# Side-chain substitutions in a minibinder against holo-[acyl-carrier-protein] synthase

Target, bacterial holo-[acyl-carrier-protein] synthase: MIYGIGTDIVEVSRIEHSLAQFGEAFARRILNVQEWQTYASSKTQARFLAKRFAAKEAFAKALGTGLRAPVTFQNIAITHDELGKPVLALEPELQTLLDNKAIRFQHLSISDEKALATAFVILEC

Starting design, a 77-residue minibinder: SFEEDKNLALAILKLMADSLMRASPDKEKVIKEAERIAKNFMVEYKEGLSEEKRNNPEYLDKALSEAIEELKKYILQ

The predicted pose of the binder on its target:
């Protein structure tokens, strides 16, 4: 049974502007600590951040709570499976919230163009 | 600085507000939700501040108030 669905779209230029203005401080507010090394070595940091922001917003929409503790940017990581598919990896506090709601499966898809990043999340019971 | 901390929070809150506005044309509803998110975000934001700033409730209250007023202007434009 589907618990919720969420989507989000982010303009890469909005991320580029904030990154130029605030540097690493901006990125650290969006990223989980596990994502930092990959971000730091990325040749397309603004697109990297845009995809992460869109994915985390889509997750919050699918859950229906919005971004409020324990649903925070820092409690959500986007990792990749052995096939390179993006997957959600949640900190224990957030995983407990999902368990209490009987949410057992999480599906993530991310797409981007030069100008836009989009993400789609399905949560299942 | 105070302005840097406020403006960093605002950059992120404006991105969140854009997401809210895409979901609803009702700007009054968007403003109410954005205010709630801003309050909760400031609780998480303070953990990234220096210990002096983190333990100064007047600093946090001022930063939150100013961020909310600027966010309302952003949503209403």
């Amino acid at each position: 049974m589907i618990y919720g669905i969420g989507t989000d779209i982010v303009e890469v230029s909005r991320i580029e502007h904030s990154l130029a203005q605030f540097g690493e401080a901006f990125a650290r507010r969006i990223l989980n600590v596990q994502e930092w090394q990959t971000y730091a070595s990325s040749k397309t940091q603004a697109r990297f951040l845009a995809k992460r922001f869109a994915a985390k917003e889509a997750f919050a929409k699918a859950l229906g709570t919005g971004l409020r503790a324990p649903v925070t940017f820092q409690n959500i990581a986007i990792t990749h499976d052995e096939l390179g598919k993006p997957v959600l990896a949640l900190e224990p506090e957030l995983q407990t919230l999902l368990d209490n709601k009987a949410i057992r499966f999480q599906h993530l898809s991310i797409s981007d163009e030069k100008a836009l990043a989009t993400a789609f999340v399905i949560l299942e019971c | 600085s105070f302005e840097e901390d406020k403006n960093l929070a605002l950059a992120i809150l404006k991105l969140m507000a854009d997401s809210l506005m895409r979901a609803s044309p009702d700007k009054e509803k968007v403003i109410k939700e954005a205010e709630r998110i801003a309050k909760n975000f400031m609780v998480e934001y303070k953990e990234g501040l220096s210990e002096e700033k983190r333990n100064n409730p007047e600093y946090l209250d001022k930063a939150l108030s100013e961020a909310i007023e600027e966010l309302k202007k952003y949503i209403l434009q």

The site on the target was largely helical, with nonpolar residues (Ile15, Phe22, Phe26, Phe53, Leu67, Phe73) alongside charged ones (Asp8, Arg14, Arg29, Glu57, Lys61, Arg68). The starting design met it with its first two helices. All structures and binding outcomes described here were predicted computationally, and none was measured experimentally.

Each design was made from the best one so far, called the baseline, and compared with it. Substitutions were always in the binder.

## Leucine 15 to lysine

This substitution was computed to be strongly unfavorable. Leu15, in the binder's first helix, had rested against the target's Arg14, Ile15, Phe26 and Phe53, and with lysine the binder could not be placed reliably. Burying a charge among mostly nonpolar side chains was the likely cost.

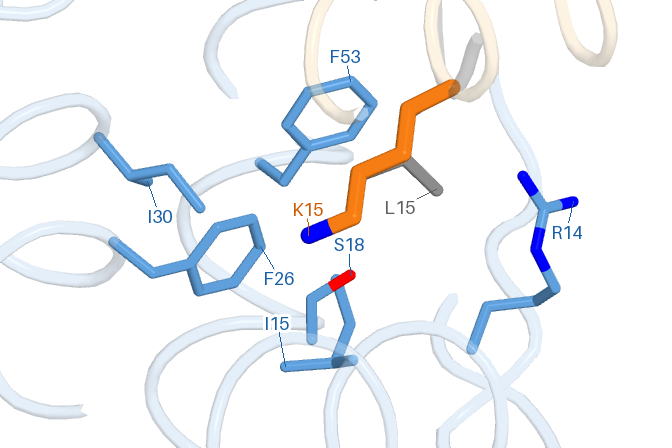
Leucine 15 to lysine, overlaid on the baseline pose, with the old side chain gray, the new one orange and target residues, including Ile15, Phe26 and Phe53, blue. Here and below, any dashes link polar atoms that lie close in one sampled model; the text goes by what most predictions agree on, which may be fewer bonds.

## Leucine 15 to glutamate and glutamate 44 to alanine

The predicted effect of this pair was strongly negative. No dependable pose emerged to preserve the packing of binder Leu15, or that of Glu44 against target Thr72. The substitutions were not separated, but poor results with either charge suggested that position 15 needed a nonpolar residue.

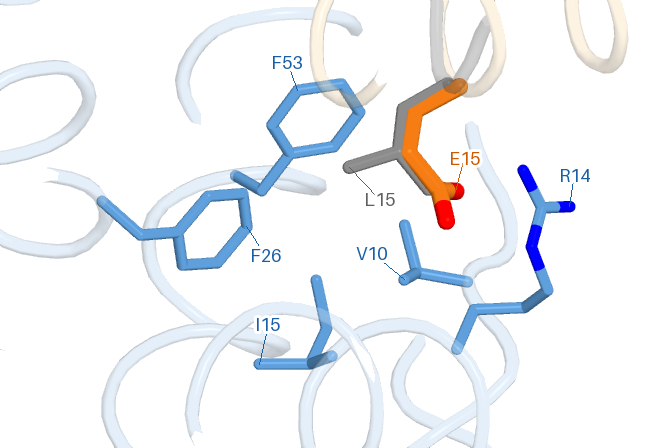
Leucine 15 to glutamate, overlaid on the baseline pose, with target Arg14, Ile15, Phe26 and Phe53.

## Tyrosine 45 to phenylalanine

Removing this hydroxyl was computed to be strongly favorable, and the design became the baseline. In the second helix, Phe45 still lay against target Arg29 and added a hydrogen bond to it through its own backbone. Binder Ile12 and Phe41 also gained contact with target Phe73, while binder Arg22 and Arg36 drew away from the like-charged target Lys61 and Arg68. The less polar ring may have let both helices settle more closely into the site.

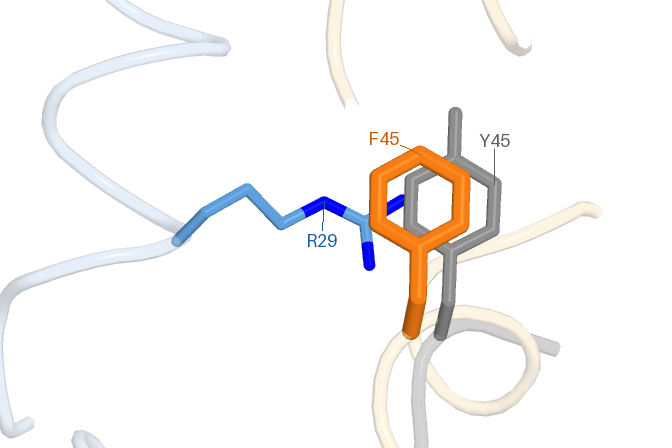
Tyrosine 45 to phenylalanine, beside target Arg29.

## Serine 19 to threonine and glutamate 44 to aspartate

Together these had a negative predicted effect. Binder Ser19 had hydrogen-bonded to target Asp8 and Lys61, whereas threonine touched both but bonded only to Asp8. Binder Asp44 still reached target Thr72, and binder Met16 shifted from target Phe73 to Phe53. Either the added methyl group or the shorter acid could have been responsible.

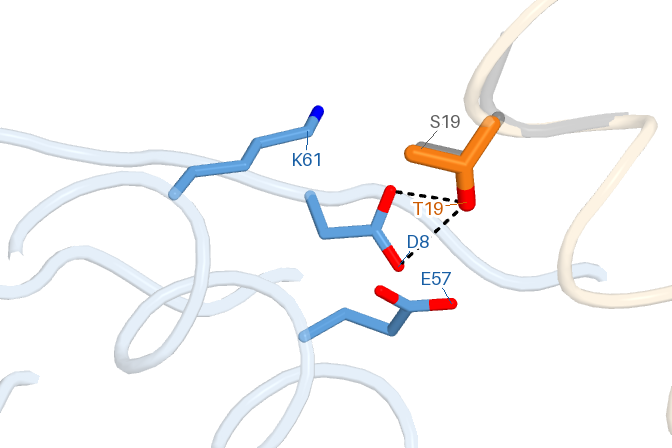
Serine 19 to threonine, with target Asp8, Glu57 and Lys61.

## Leucine 49 to arginine

A large negative effect was predicted for this loop substitution. Leu49 had only grazed target Arg29, and arginine found no lasting partner. Elsewhere, binder Leu15 lost target Ile15, and binder Ile12 lost target Phe73. A positive charge near the target's Arg29 may have unsettled the wider interface.

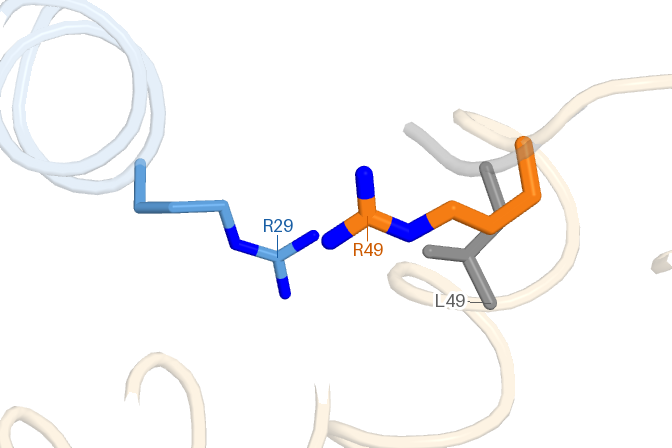
Leucine 49 to arginine, near target Arg29.

## Alanine 11 to valine, isoleucine 12 to lysine and leucine 15 to alanine

This design was computed to be highly unfavorable. The original residues had together covered the target's Phe22, Phe26, Phe53 and Phe73, and the variant had no convincing bound arrangement. Adding a charge while shrinking a neighboring side chain plausibly spoiled that nonpolar face, although no single substitution could be blamed.

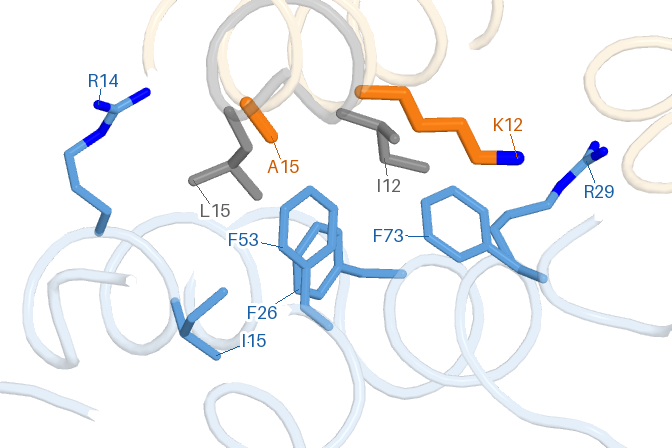
Isoleucine 12 to lysine and leucine 15 to alanine, overlaid on the baseline pose, with target Phe26, Arg29, Phe53 and Phe73.

## Methionine 16 to lysine and arginine 36 to lysine

The two lysines were computed to be unfavorable. Binder Met16 had lain against target Leu67 and Phe73, while lysine kept only Phe73 and formed a salt bridge with target Glu57. Binder Ile12 and Phe41 lost their contact with Phe73, and position 36 had no stable partner before or after. The new ion pair apparently did not repay the lost packing.

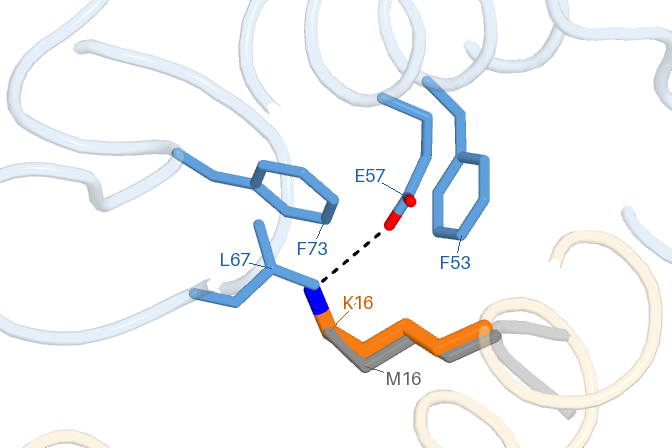
Methionine 16 to lysine, among target Phe53, Glu57, Leu67 and Phe73.

## Glutamate 4 to aspartate

The predicted effect was neutral, and the baseline was retained. Either acid, near the start of the first helix, merely brushed target Phe22, so its length seemed to matter little.

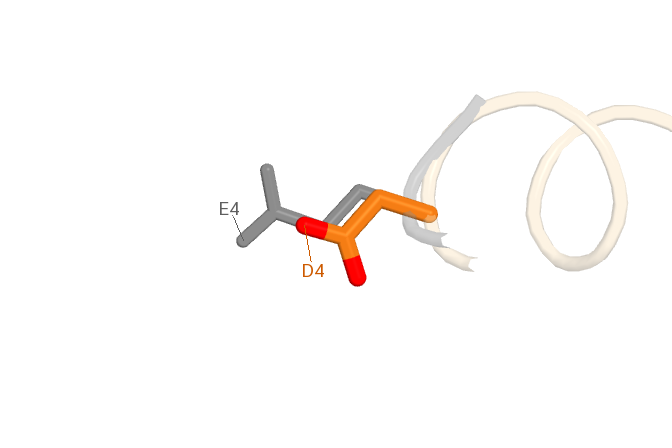
Glutamate 4 to aspartate, with no target residue close enough to draw.

## Aspartate 18 to glutamine and phenylalanine 45 to glutamate

This combination was computed to be strongly unfavorable. The salt bridge from binder Asp18 to target Arg14 became a hydrogen bond. Binder Glu45 touched target Arg29 and paired with its charge, but lost the backbone hydrogen bond. The new salt bridge evidently could not offset the combined losses.

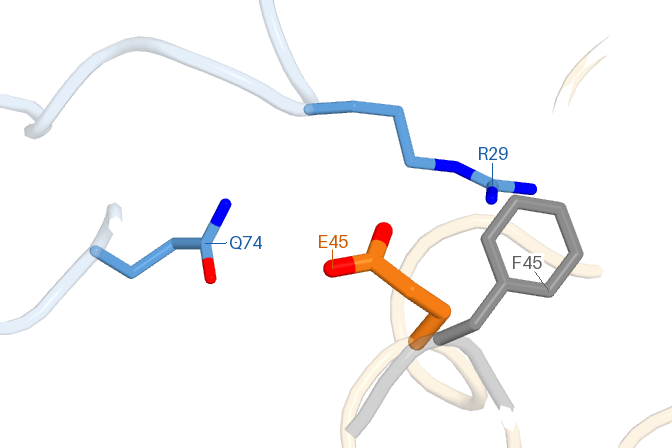
Phenylalanine 45 to glutamate, with target Arg29 and Gln74.

## Glutamate 33 to isoleucine

Isoleucine at this second-helix position had a negative predicted effect. Although Glu33 had formed a salt bridge with target Arg68 in the starting design, it had no persistent contact in the baseline, and isoleucine made none. The contacts did not explain the result.

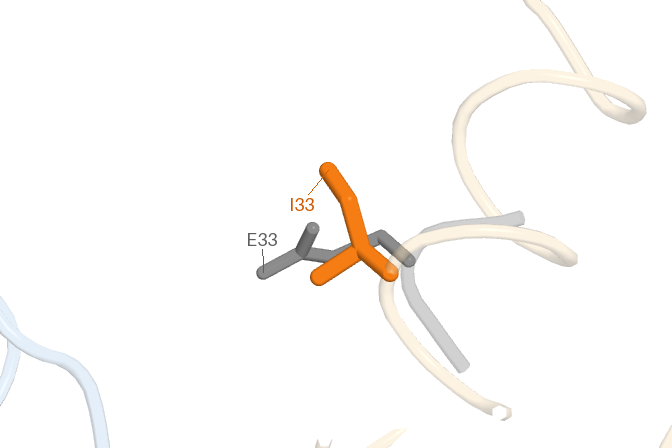
Glutamate 33 to isoleucine, with no target residue within drawing range.

## Valine 43 to glutamate, alanine 63 to valine and glutamate 69 to valine

These three were jointly computed to be favorable and were carried forward. None engaged the target, whether from the second helix (position 43) or the fourth (63 and 69). However, binder Glu44 now leaned on target Phe73 and hydrogen-bonded to the backbone of target Phe73 and Gln74. The benefit was probably indirect and could not be assigned to one substitution.

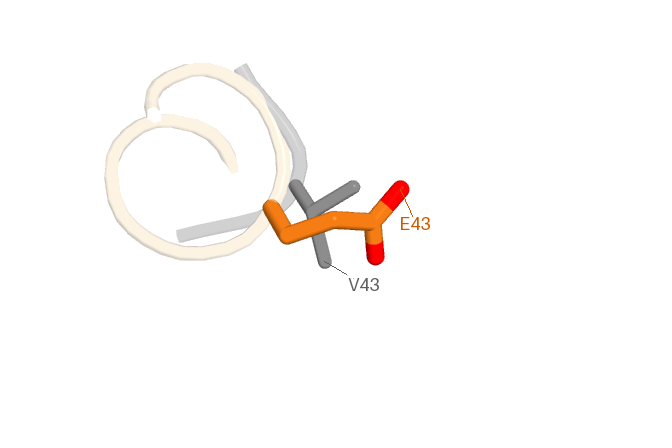
Valine 43 to glutamate, with no target residue near enough to show.

## Aspartate 18 to glutamate, arginine 22 to valine and tyrosine 74 to aspartate

The predicted effect of this design was negative. Binder Glu18 kept the salt bridge to target Arg14 but approached the like-charged target Glu11. Valine gave up Arg22's salt bridge to target Asp8 and its hydrogen bond to the backbone of target Ile9. In the fourth helix, Tyr74's hydrogen bond to target Arg14 also disappeared. Any of these polar changes could have contributed.

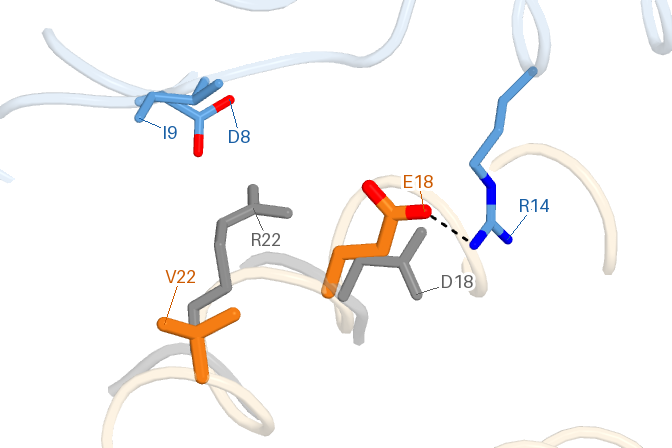
Aspartate 18 to glutamate and arginine 22 to valine, with target Asp8, Ile9 and Arg14.

## Asparagine 7 to glutamate

This substitution was computed to make essentially no difference and was not adopted. Both side chains rested on target Phe22, suggesting that this first-helix contact tolerated an amide or an acid.

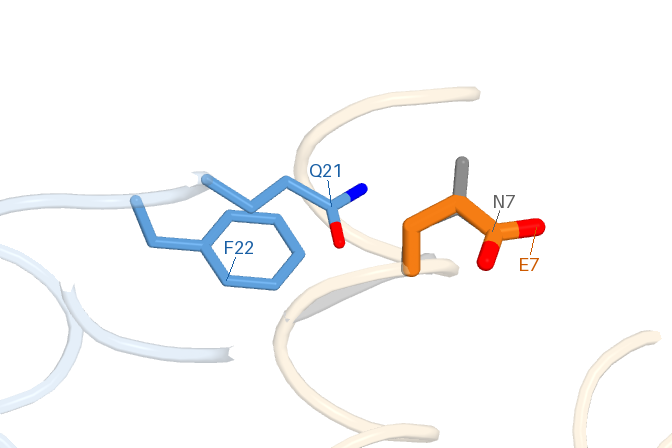
Asparagine 7 to glutamate, beside target Gln21 and Phe22.

## Leucine 8 to valine and glutamate 44 to serine

Shortening both side chains was computed to be unfavorable. Binder Val8 kept target Phe22 and Ala25 but no longer reached Phe26 or Arg29. Binder Ser44 gained a backbone hydrogen bond to target Arg29 but lost glutamate's bonds to the target backbone at Phe73 and Gln74. Reach may have mattered at either position.

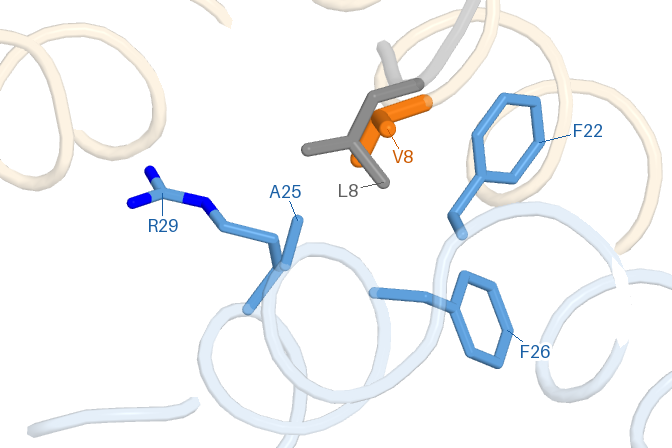
Leucine 8 to valine, with target Phe22, Ala25, Phe26 and Arg29.

## Alanine 11 to glutamine, lysine 14 to glutamine and phenylalanine 41 to arginine

For this set, the predicted effect was large and negative. Binder Gln11 gained a hydrogen bond to target Ser18, and position 14 remained marginal. Binder Arg41 lacked phenylalanine's contact with target Phe73, which also parted from binder Ile12. New polar contacts again seemed a poor exchange for packing around that ring.

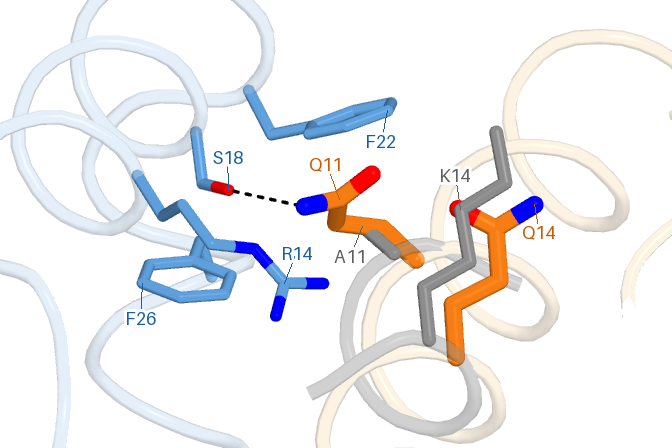
Alanine 11 to glutamine and lysine 14 to glutamine, with target Arg14, Ser18, Phe22 and Phe26.

## Methionine 21 to leucine and serine 50 to proline

The pair was computed to be neutral, leaving the baseline in place. Neither the first-helix position nor the loop position held a target contact, and renewed packing of binder Met16 against target Leu67 brought no evident benefit.

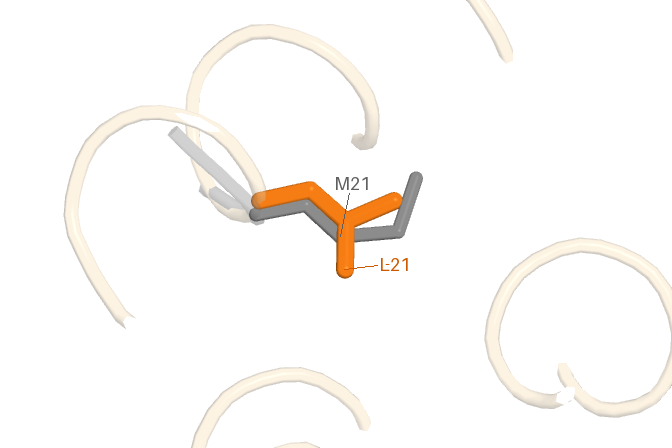
Methionine 21 to leucine, with no target residue close enough to draw.

## Leucine 20 to proline and methionine 21 to leucine

The predicted effect was positive, and both substitutions entered the baseline. Neither residue steadily touched the target, but binder Met16 gained target Phe53 and Leu67, while binder Ser19 lost its hydrogen bond to target Asp8. Proline, which usually disturbs helices, may have adjusted the end of the first one. Leu21 had been part of a neutral pair, which hinted at a role for Pro20, but that substitution was never tested alone.

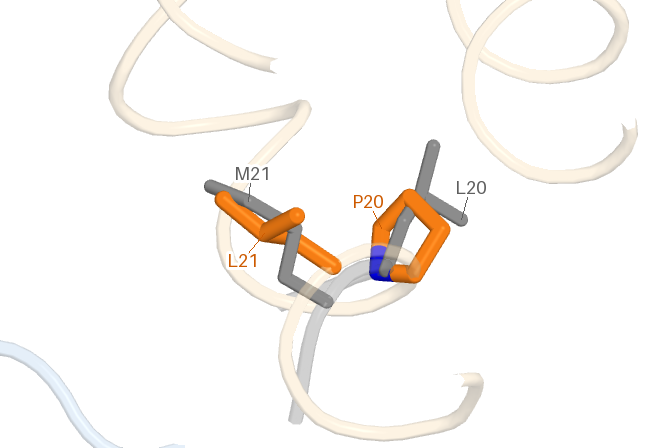
Leucine 20 to proline and methionine 21 to leucine, with no target residue within drawing range.

## Methionine 16 to asparagine, glutamate 44 to serine and glycine 48 to aspartate

These substitutions were computed to be highly unfavorable. Binder Asn16 only skimmed target Phe53, Leu67 and Phe73, where methionine had nestled. Binder Ser44 hydrogen-bonded to target Arg29 and Gln74 but left Phe73, and Asp48 replaced glycine's backbone bond to Arg29 with a salt bridge. Lost nonpolar packing was a plausible cause, though binder Arg22 also lost its salt bridge to target Asp8.

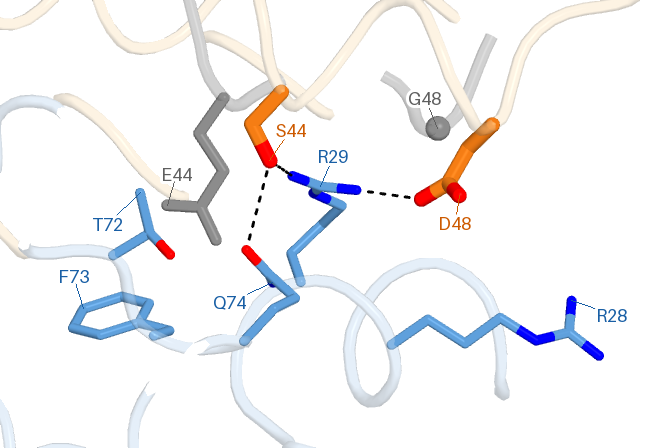
Glutamate 44 to serine and glycine 48 to aspartate, with target Arg29, Thr72, Phe73 and Gln74.

## Lysine 14 to arginine and phenylalanine 45 to isoleucine

A strongly negative effect was predicted. Binder position 14 stayed at the fringe of the interface, while Ile45 kept the backbone hydrogen bond to target Arg29 but no longer packed against it. A flat ring probably suited that arginine better than a branched side chain, although the substitutions were not separated.

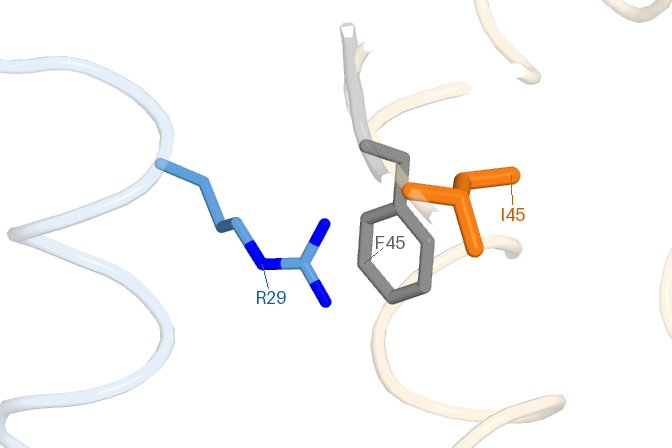
Phenylalanine 45 to isoleucine, beside target Arg29.

## The final design and the target's preferences

The best design overall was the baseline that introduced Pro20 and Leu21: SFEEDKNLALAILKLMADSPLRASPDKEKVIKEAERIAKNFMEEFKEGLSEEKRNNPEYLDKVLSEAIVELKKYILQ

It also carried Glu43, Phe45, Val63 and Val69. It was computed to be far more favorable than the starting design, and its interface was predicted with confidence.

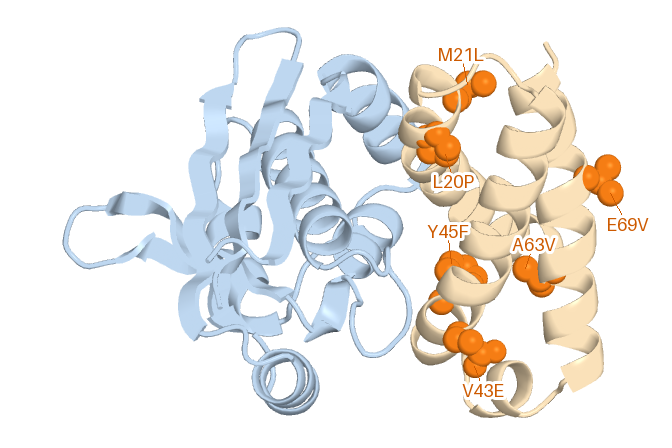
The final complex, with the target pale blue, the binder pale orange and side chains that differ from the start as orange spheres.

The predictions favored a nonpolar binder face of Leu8, Ile12, Leu15, Met16 and Phe41, covering the target's Phe22, Phe26, Phe53, Leu67 and Phe73. Against target Arg29, they preferred phenylalanine at position 45. Around this core, the favored designs kept binder Asp18 paired with target Arg14, binder Arg22 with target Asp8, and binder Ser19 with target Lys61, while Glu44 was long enough to reach the target backbone at Phe73 and Gln74.

The predictions disfavored charged or shortened side chains in the nonpolar face, loss of the ring at position 45, arginine at 49 and isoleucine at 33, although much of this evidence came from combined substitutions. Binder positions 4 and 7 tolerated the changes tried. Designs that gained a salt bridge or hydrogen bond while losing nonpolar packing were repeatedly computed to be unfavorable.